The target was a DUF2000 domain-containing protein from Bacteroidota, possibly a single domain of it, and the binder was a 71-residue minibinder.

Target sequence: MTYSNKIALIVRNDLLDWQKLNVASFLASAVAIEFPEVHGKPFVNASGSQYLPFVKHPVLVYQADDESQLKRAYARARERNLRIGIYTEPLFATKNEEENHIEIAKCTDDEQPLVGLVMYGDNKAVNKALDGLKFHP

Starting binder sequence: VNIAAAVRGEDPEAEYELDFLILYLVQVQSETSNPRFQDLMDQYEGASSDDDDRRISLLEQIAAIAEALAQ

Folding the sequences together gives this model.
């Protein structure tokens, strides 16, 4: 029943443009890495050349005005057992995957300095976690 | 898209198609100054996810305006 599953990203709207793009790119990639069922098929052009596929689900992008809104959505997603990816502010300055793991491991659930969040799971549960958020323009 | 079936969770294919419609409506929101469209989108964003009837009514009105704007 994964066809009814939904991908939703939340990005803090007070980030720089490159930061928003970086956060969204890593978090959408996280869903694609973890869930083979979201994979599309390679594209084929009129010459027969192939391009890398998309995820086949729509990726809806919401904004959070501050950390409080983002943490509220995070808590609601956890309460509903949704699958979650996070991006935290220190990750903008890390040099490799090992440093990313170190930074996230420093904090408990409530201490994560969130700048982005992705959730994947039951469509209605995702919608409930997103209550009160606006689409990112 | 069967908006009612999608919002009520009665048809997984409709739910999937509705999310694509929503992506399109967000695009229209970025392109239009139509005040009714903007007001309805604001109301939809503020509507409780538990209020299916209101969400259905809002989405149907928003989609109708989007279709009119495309002509």
């Amino acid at each position: 029943m994964t066809y009814s599953n939904k991908i939703a990203l939340i990005v803090r709207n007070d980030l720089l443009d490159w930061q928003k793009l970086n956060v969204a790119s890593f978090l959408a990639s996280a869903v694609a890495i973890e869930f083979p069922e979201v994979h599309g098929k390679p594209f084929v052009n009129a010459s027969g050349s192939q391009y890398l596929p998309f995820v086949k689900h729509p990726v809806l992008v919401y904004q959070a005005d501050d950390e409080s809104q983002l943490k509220r959505a995070y808590a609601r997603a956890r309460e509903r057992n949704l699958r979650i990816g996070i991006y935290t502010e220190p990750l903008f300055a890390t040099k490799n995957e090992e440093e990313n793991h170190i930074e996230i491991a420093k904090c408990t659930d409530d201490e994560q300095p969130l700048v982005g969040l992705v959730m994947y799971g039951d469509n209605k549960a995702v919608n409930k976690a997103l209550d009160g958020l606006k689409f990112h323009p | 898209v069967n908006i009612a079936a999608a919002v009520r969770g009665e048809d997984p294919e409709a739910e999937y198609e509705l999310d694509f419609l929503i992506l399109y409506l967000v695009q229209v929101q970025s392109e239009t100054s139509n005040p009714r469209f903007q007001d309805l989108m604001d109301q939809y964003e503020g509507a409780s996810s538990d209020d299916d009837d209101r969400r259905i009514s809002l989405l149907e009105q928003i989609a109708a305006i989007a279709e009119a704007l495309a002509q």

The site comprised the target's N-terminal segment, the stretch from K56 to L60, and the region from N123 to F135, along with neighbouring helix residues. Every structure and binding effect described here was computed, not measured. Each mutant was built on the current lead, initially the starting binder, and compared with it. Substitutions always refer to the binder.

## Mutant 1

R8Q, E15Y and Y44R together were predicted to diminish binding sharply. R8 in helix 1 had grazed target K124, E15 in helix 2 had rested against target N123, and Y44 in helix 3 had met target F135. Losing that aromatic pairing may have hurt, but no reliable complex emerged to test the idea.

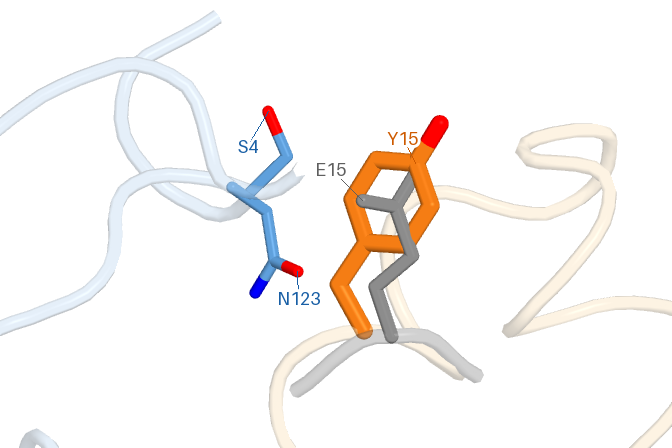
E15Y, overlaid on the earlier pose, near target S4 and N123, with the old side chain gray, the new one orange and target residues blue. Dashes in these pictures mark polar contacts in a single prediction; a bond that most other predictions lack is treated as absent in the text.

## Mutant 2

The Y16L, S49D mutant scored far below the lead. Y16 in helix 2 had lain along target K56, H57 and P58 and hydrogen-bonded to the K56 backbone, which a leucine side chain cannot do. Loop residue S49 had hydrogen-bonded to target D131, which aspartate might repel. The new binding mode was uncertain.

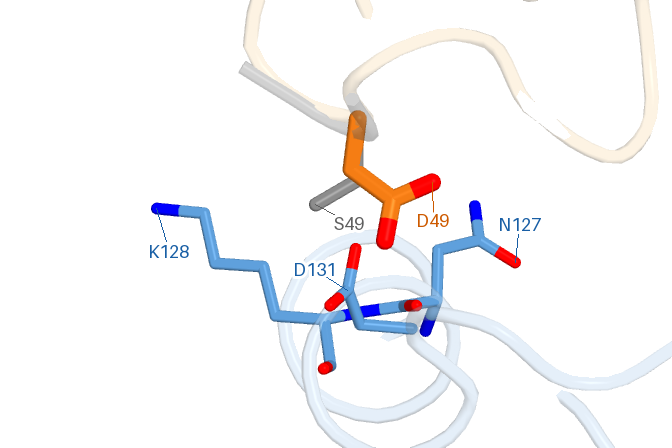
S49D with target N127, K128 and D131.

## Mutant 3

E15Q and F20W, both in helix 2, were predicted to boost binding, and the mutant became the lead. Q15 kept the contact with target N123 while shedding a negative charge. F20 had reached only target P58, whereas the larger tryptophan ring also covered H57, a plausible source of the gain.

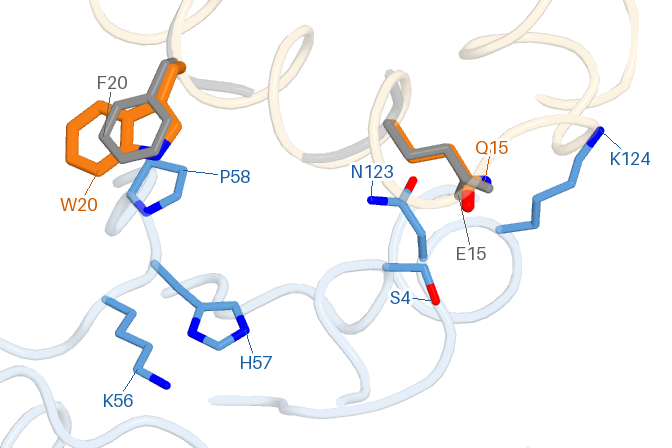
F20W and E15Q with target H57, P58 and N123.

## Mutant 4

With W20L, Y44R, E45Y and D52E, the binder was predicted to bind much more weakly. The substitutions removed aromatic rings from beside target H57 and F135, replaced the helix 3 glutamate that hydrogen-bonded to the F135 backbone, and lengthened the helix 4 partner of target K124. Without a dependable pose, their effects could not be separated.

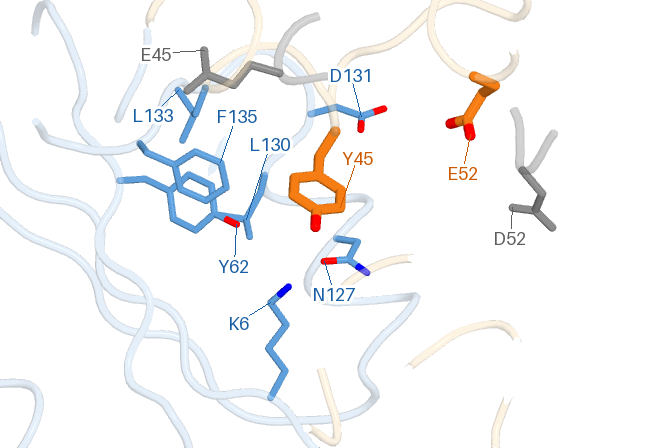
E45Y and D52E, overlaid on the earlier pose, near target N127, D131 and F135.

## Mutant 5

Combining R8G, D19P and D52E put the mutant far below the lead, with no trustworthy placement on the target. D19 had formed a salt bridge with target K6 and a hydrogen bond with N123. Proline could supply neither and probably distorted helix 2, while glycine may have loosened helix 1.

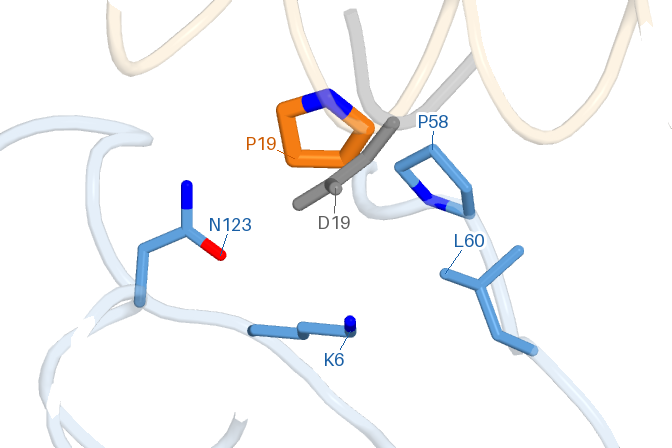
D19P with target K6, P58, L60 and N123.

## Mutant 6

W20A, L23F and E45R were predicted to diminish binding severely. Alanine removed the ring covering target H57 and P58, phenylalanine reshaped the helix 2 surface facing target L60, and arginine brought positive charge near target K134. The complex could not be modelled with confidence, so the cause remained open.

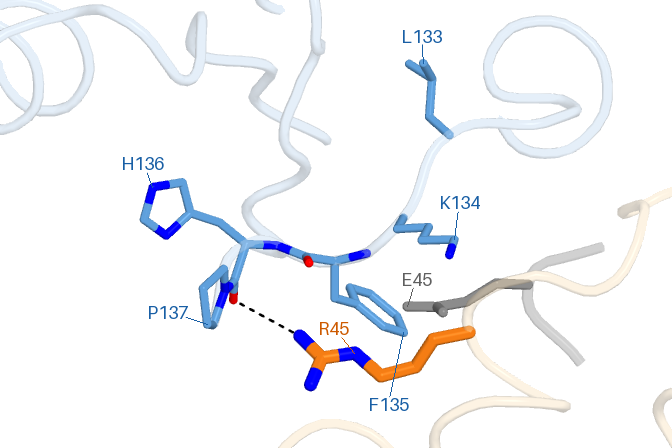
E45R with target K134 and F135.

## Mutant 7

Carrying P12G and L23A in helix 2, this mutant was predicted to bind more tightly and became the lead. Both smaller residues largely withdrew, G12 from target S4 and A23 from target P58 and L60. Binder E13 and Y16 gained contacts with target Y3 and M1, respectively, although Y16 left P58 and binder V7 lost its backbone hydrogen bond to target K124. The helix may have settled differently, but these mixed changes did not clearly explain the gain.

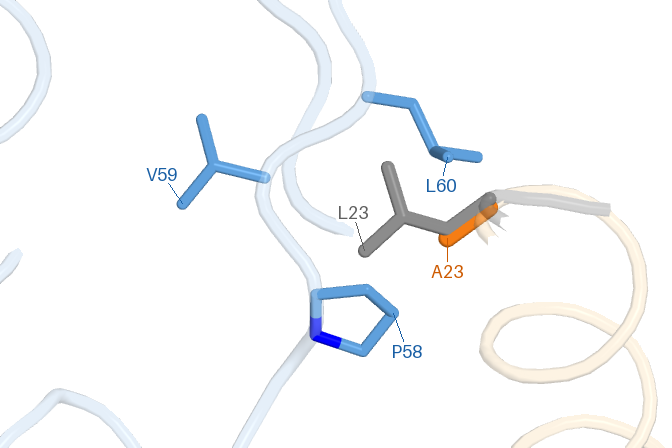
L23A with target P58, V59 and L60.

## Mutant 8

Y16A, E45D and S49R scored far below the lead. Alanine gave up the tyrosine's broad contact with target M1, Y3, K56 and H57, and the shorter D45 lost the hydrogen bond to the target F135 backbone. R49 added a hydrogen bond to target N127 and a contact with L130, evidently without compensating.

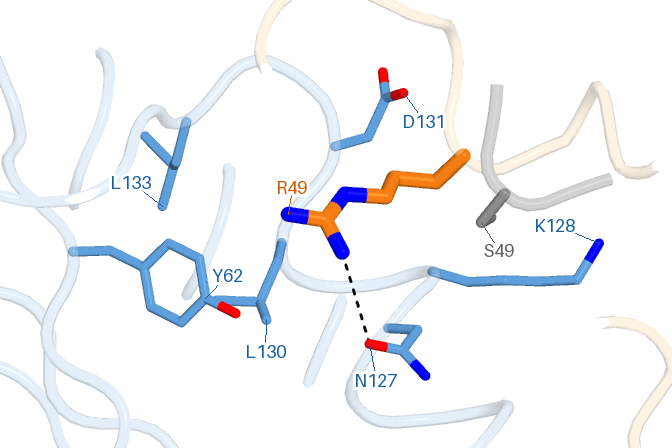
S49R with target N127, L130 and D131.

## Mutant 9

Three helix 2 substitutions, Q15M, Y16E and D19S, were predicted to weaken binding greatly. They removed the amide beside target S4 and N123, the ring against target H57, and the carboxylate paired with target K6. No credible complex showed what the replacements did.

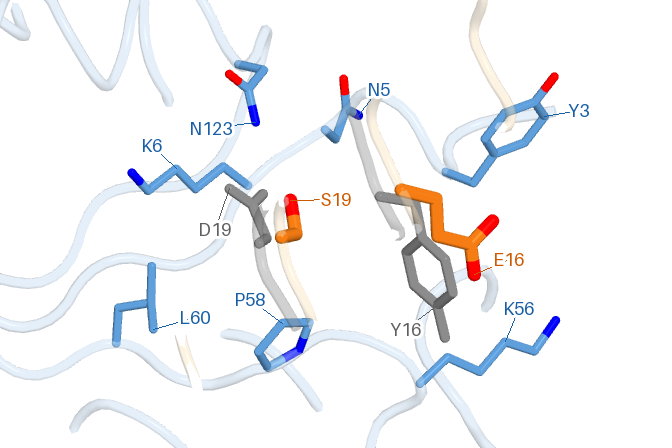
D19S and Y16E with target Y3, K6, K56 and N123.

## Mutant 10

D19N with S48D left predicted binding essentially unchanged, and the lead was retained. N19 traded the salt bridge to target K6 for a hydrogen bond, kept its bond to N123 and also touched L60, suggesting that charge was dispensable here. In the loop, D48 placed a like charge near target D131, with no evident net cost.

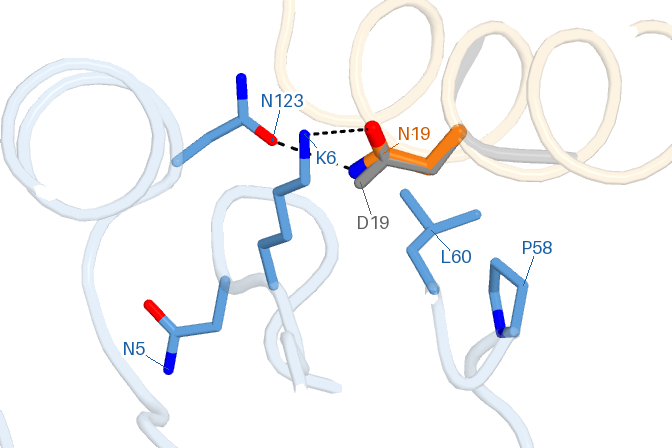
D19N with target K6, L60 and N123.

## Mutant 11

The E13D, W20F mutant was predicted to bind far more weakly. The shorter D13 scarcely reached target Y3, F20 kept target P58 but lost H57, and binder Y16 lost target M1. This supported a preference for tryptophan at position 20, though E13D may have contributed.

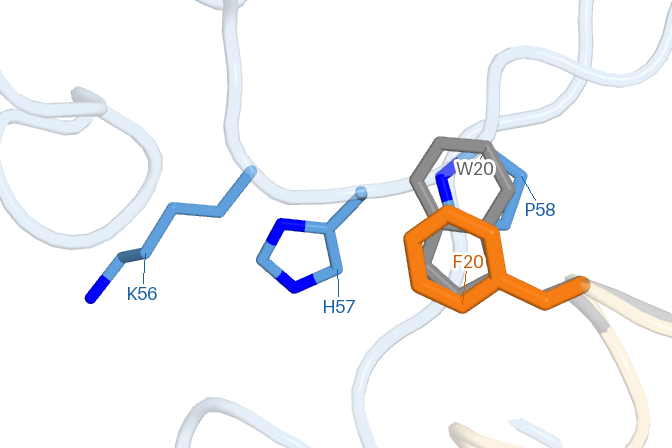
W20F with target K56, H57 and P58.

## Mutant 12

A23Y, S49A and D50Y were predicted to boost binding, giving a new lead. Y23 restored close contact with target P58 and L60, a nonpolar patch suited to a ring. A49 lost the serine's side-chain hydrogen bond to target D131 but kept the backbone one. Its loop neighbour Y50 exchanged a salt bridge with target K128 for packing against that lysine and hydrogen bonds to target R76 and R80.

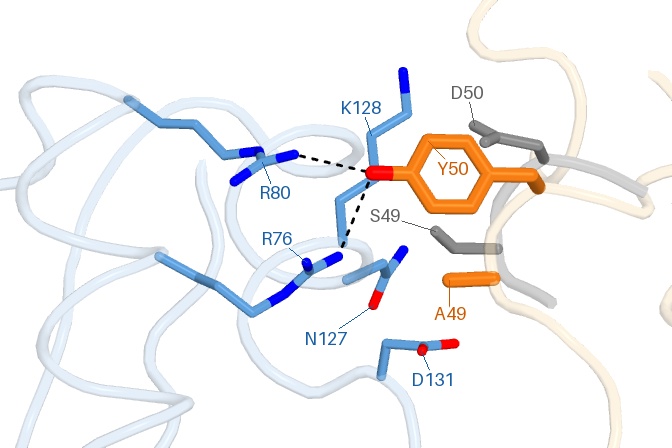
S49A and D50Y with target R76, R80, K128 and D131.

## Mutant 13

G12P, Y16E and Y23N together scored far below the lead. P12 met target Y3, and N23 still touched target P58 and L60, but binder D19 lost L60. E16 only brushed target S4 and K56, forfeiting the tyrosine's packing and hydrogen bond, which was the likeliest cause.

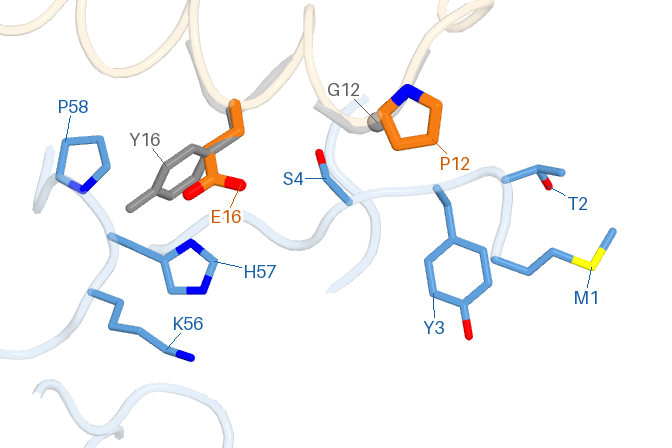
Y16E and G12P with target Y3, S4, K56 and H57.

## Mutant 14

The reversions G12P, A49S and Y50D scored about level with the lead, which was kept. P12 contacted target Y3 and S4, S49 regained its side-chain bond to target D131, and D50 again paired with target K128. The bonds from Y50 to the target arginines therefore seemed replaceable. This mutant differed from mutant 3 only by L23Y yet matched a later lead, indirectly favoring tyrosine over leucine there.

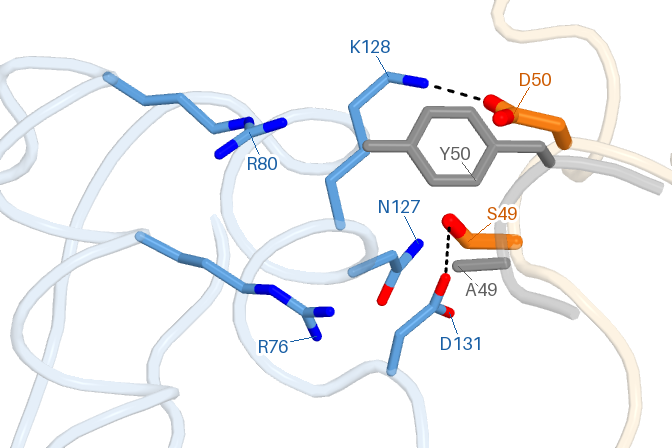
A49S and Y50D with target R76, R80, K128 and D131.

## Mutant 15

A large drop in binding was predicted for V7K, Y16L and V26L. K7 in helix 1 lay marginally near target K124 and N127, and L16 kept target Y3 and H57 but lost K56 and its hydrogen bond. L26 in helix 2 still met target F135, but binder M41 no longer did, perhaps through crowding. Binder A49 also lost target K128.

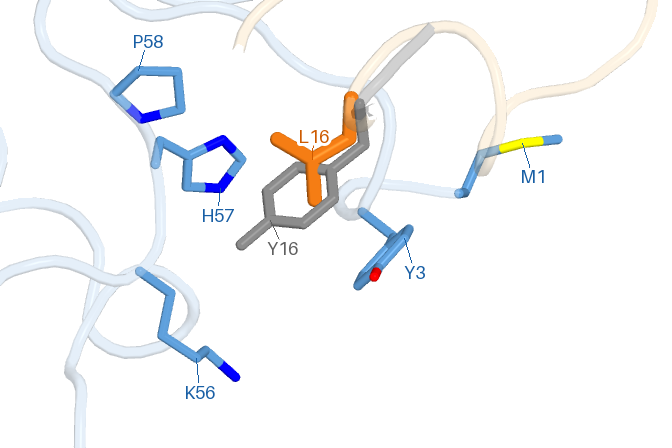
Y16L with target Y3, K56 and H57.

## Mutant 16

With E13K, V26T, Q29R and D42E, the binder was predicted to bind more tightly and became the lead. K13 still lay against target Y3, and T26, similar in shape to valine, against target F135. R29 in helix 2 only skirted F135, and E42 in helix 3 made no lasting target contact, much like their predecessors. The contacts did not explain the improvement.

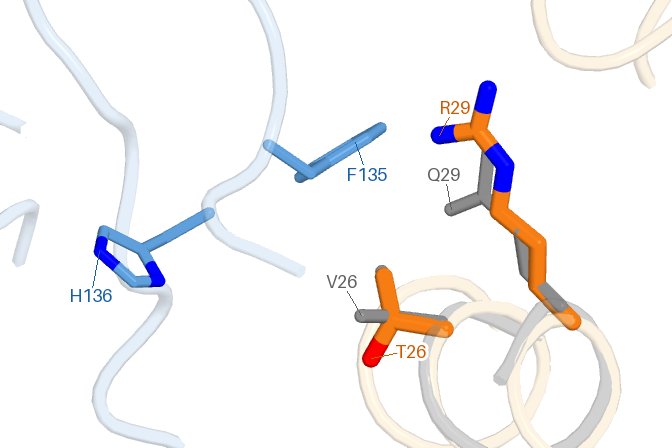
V26T and Q29R with target F135 and H136.

## Mutant 17

K13E, Y16M and W20Y were predicted to diminish binding strongly. E13 lost target Y3, while M16 kept Y3 and H57 but released M1 and K56. Y20 took over the hydrogen bond to the target K56 backbone but no longer covered H57. Relocating that bond apparently did not make up for the lost packing.

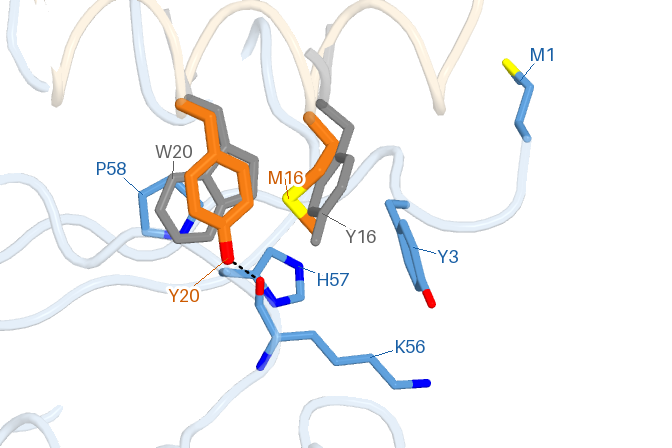
Y16M and W20Y with target M1, Y3, K56, H57 and P58.

## Final design and target preferences

Mutant 16 was the best design overall, scoring far above the starting binder with a confidently predicted interface. It carried P12G, E13K, E15Q, F20W, L23Y, V26T, Q29R, D42E, S49A and D50Y.

Final binder sequence: VNIAAAVRGEDGKAQYELDWLIYYLTQVRSETSNPRFQDLMEQYEGASAYDDDRRISLLEQIAAIAEALAQ

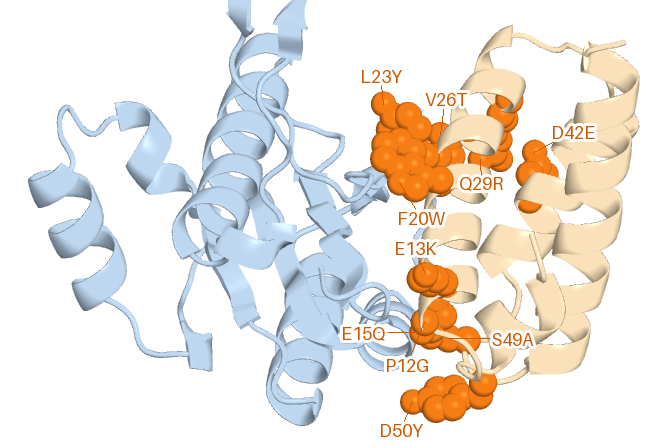
The final complex, with the target pale blue, the binder pale orange and side chains that differ from the start as orange spheres.

The predictions favored three aromatic residues on binder helix 2: Y16 against the target's N-terminus and K56 backbone, W20 over target H57 and P58, and Y23 over target P58 and L60. Every mutant replacing Y16 or W20 fared much worse, although each carried other substitutions. Binder position 19 suited aspartate or asparagine, which could both bond to target K6 and N123.

Binder I22, T26, M41, Y44 and E45 surrounded target F135, with E45 bonding to its backbone, and binder D52 paired with target K124. The loop was more permissive, accepting serine or alanine at position 49 beside target D131, and aspartate or tyrosine at position 50 beside target K128. The predictions argued against smaller side chains at positions 16 and 20 and, more tentatively, against proline at 19, charge at 49, or disturbing the residues around target F135 at positions 44 and 45.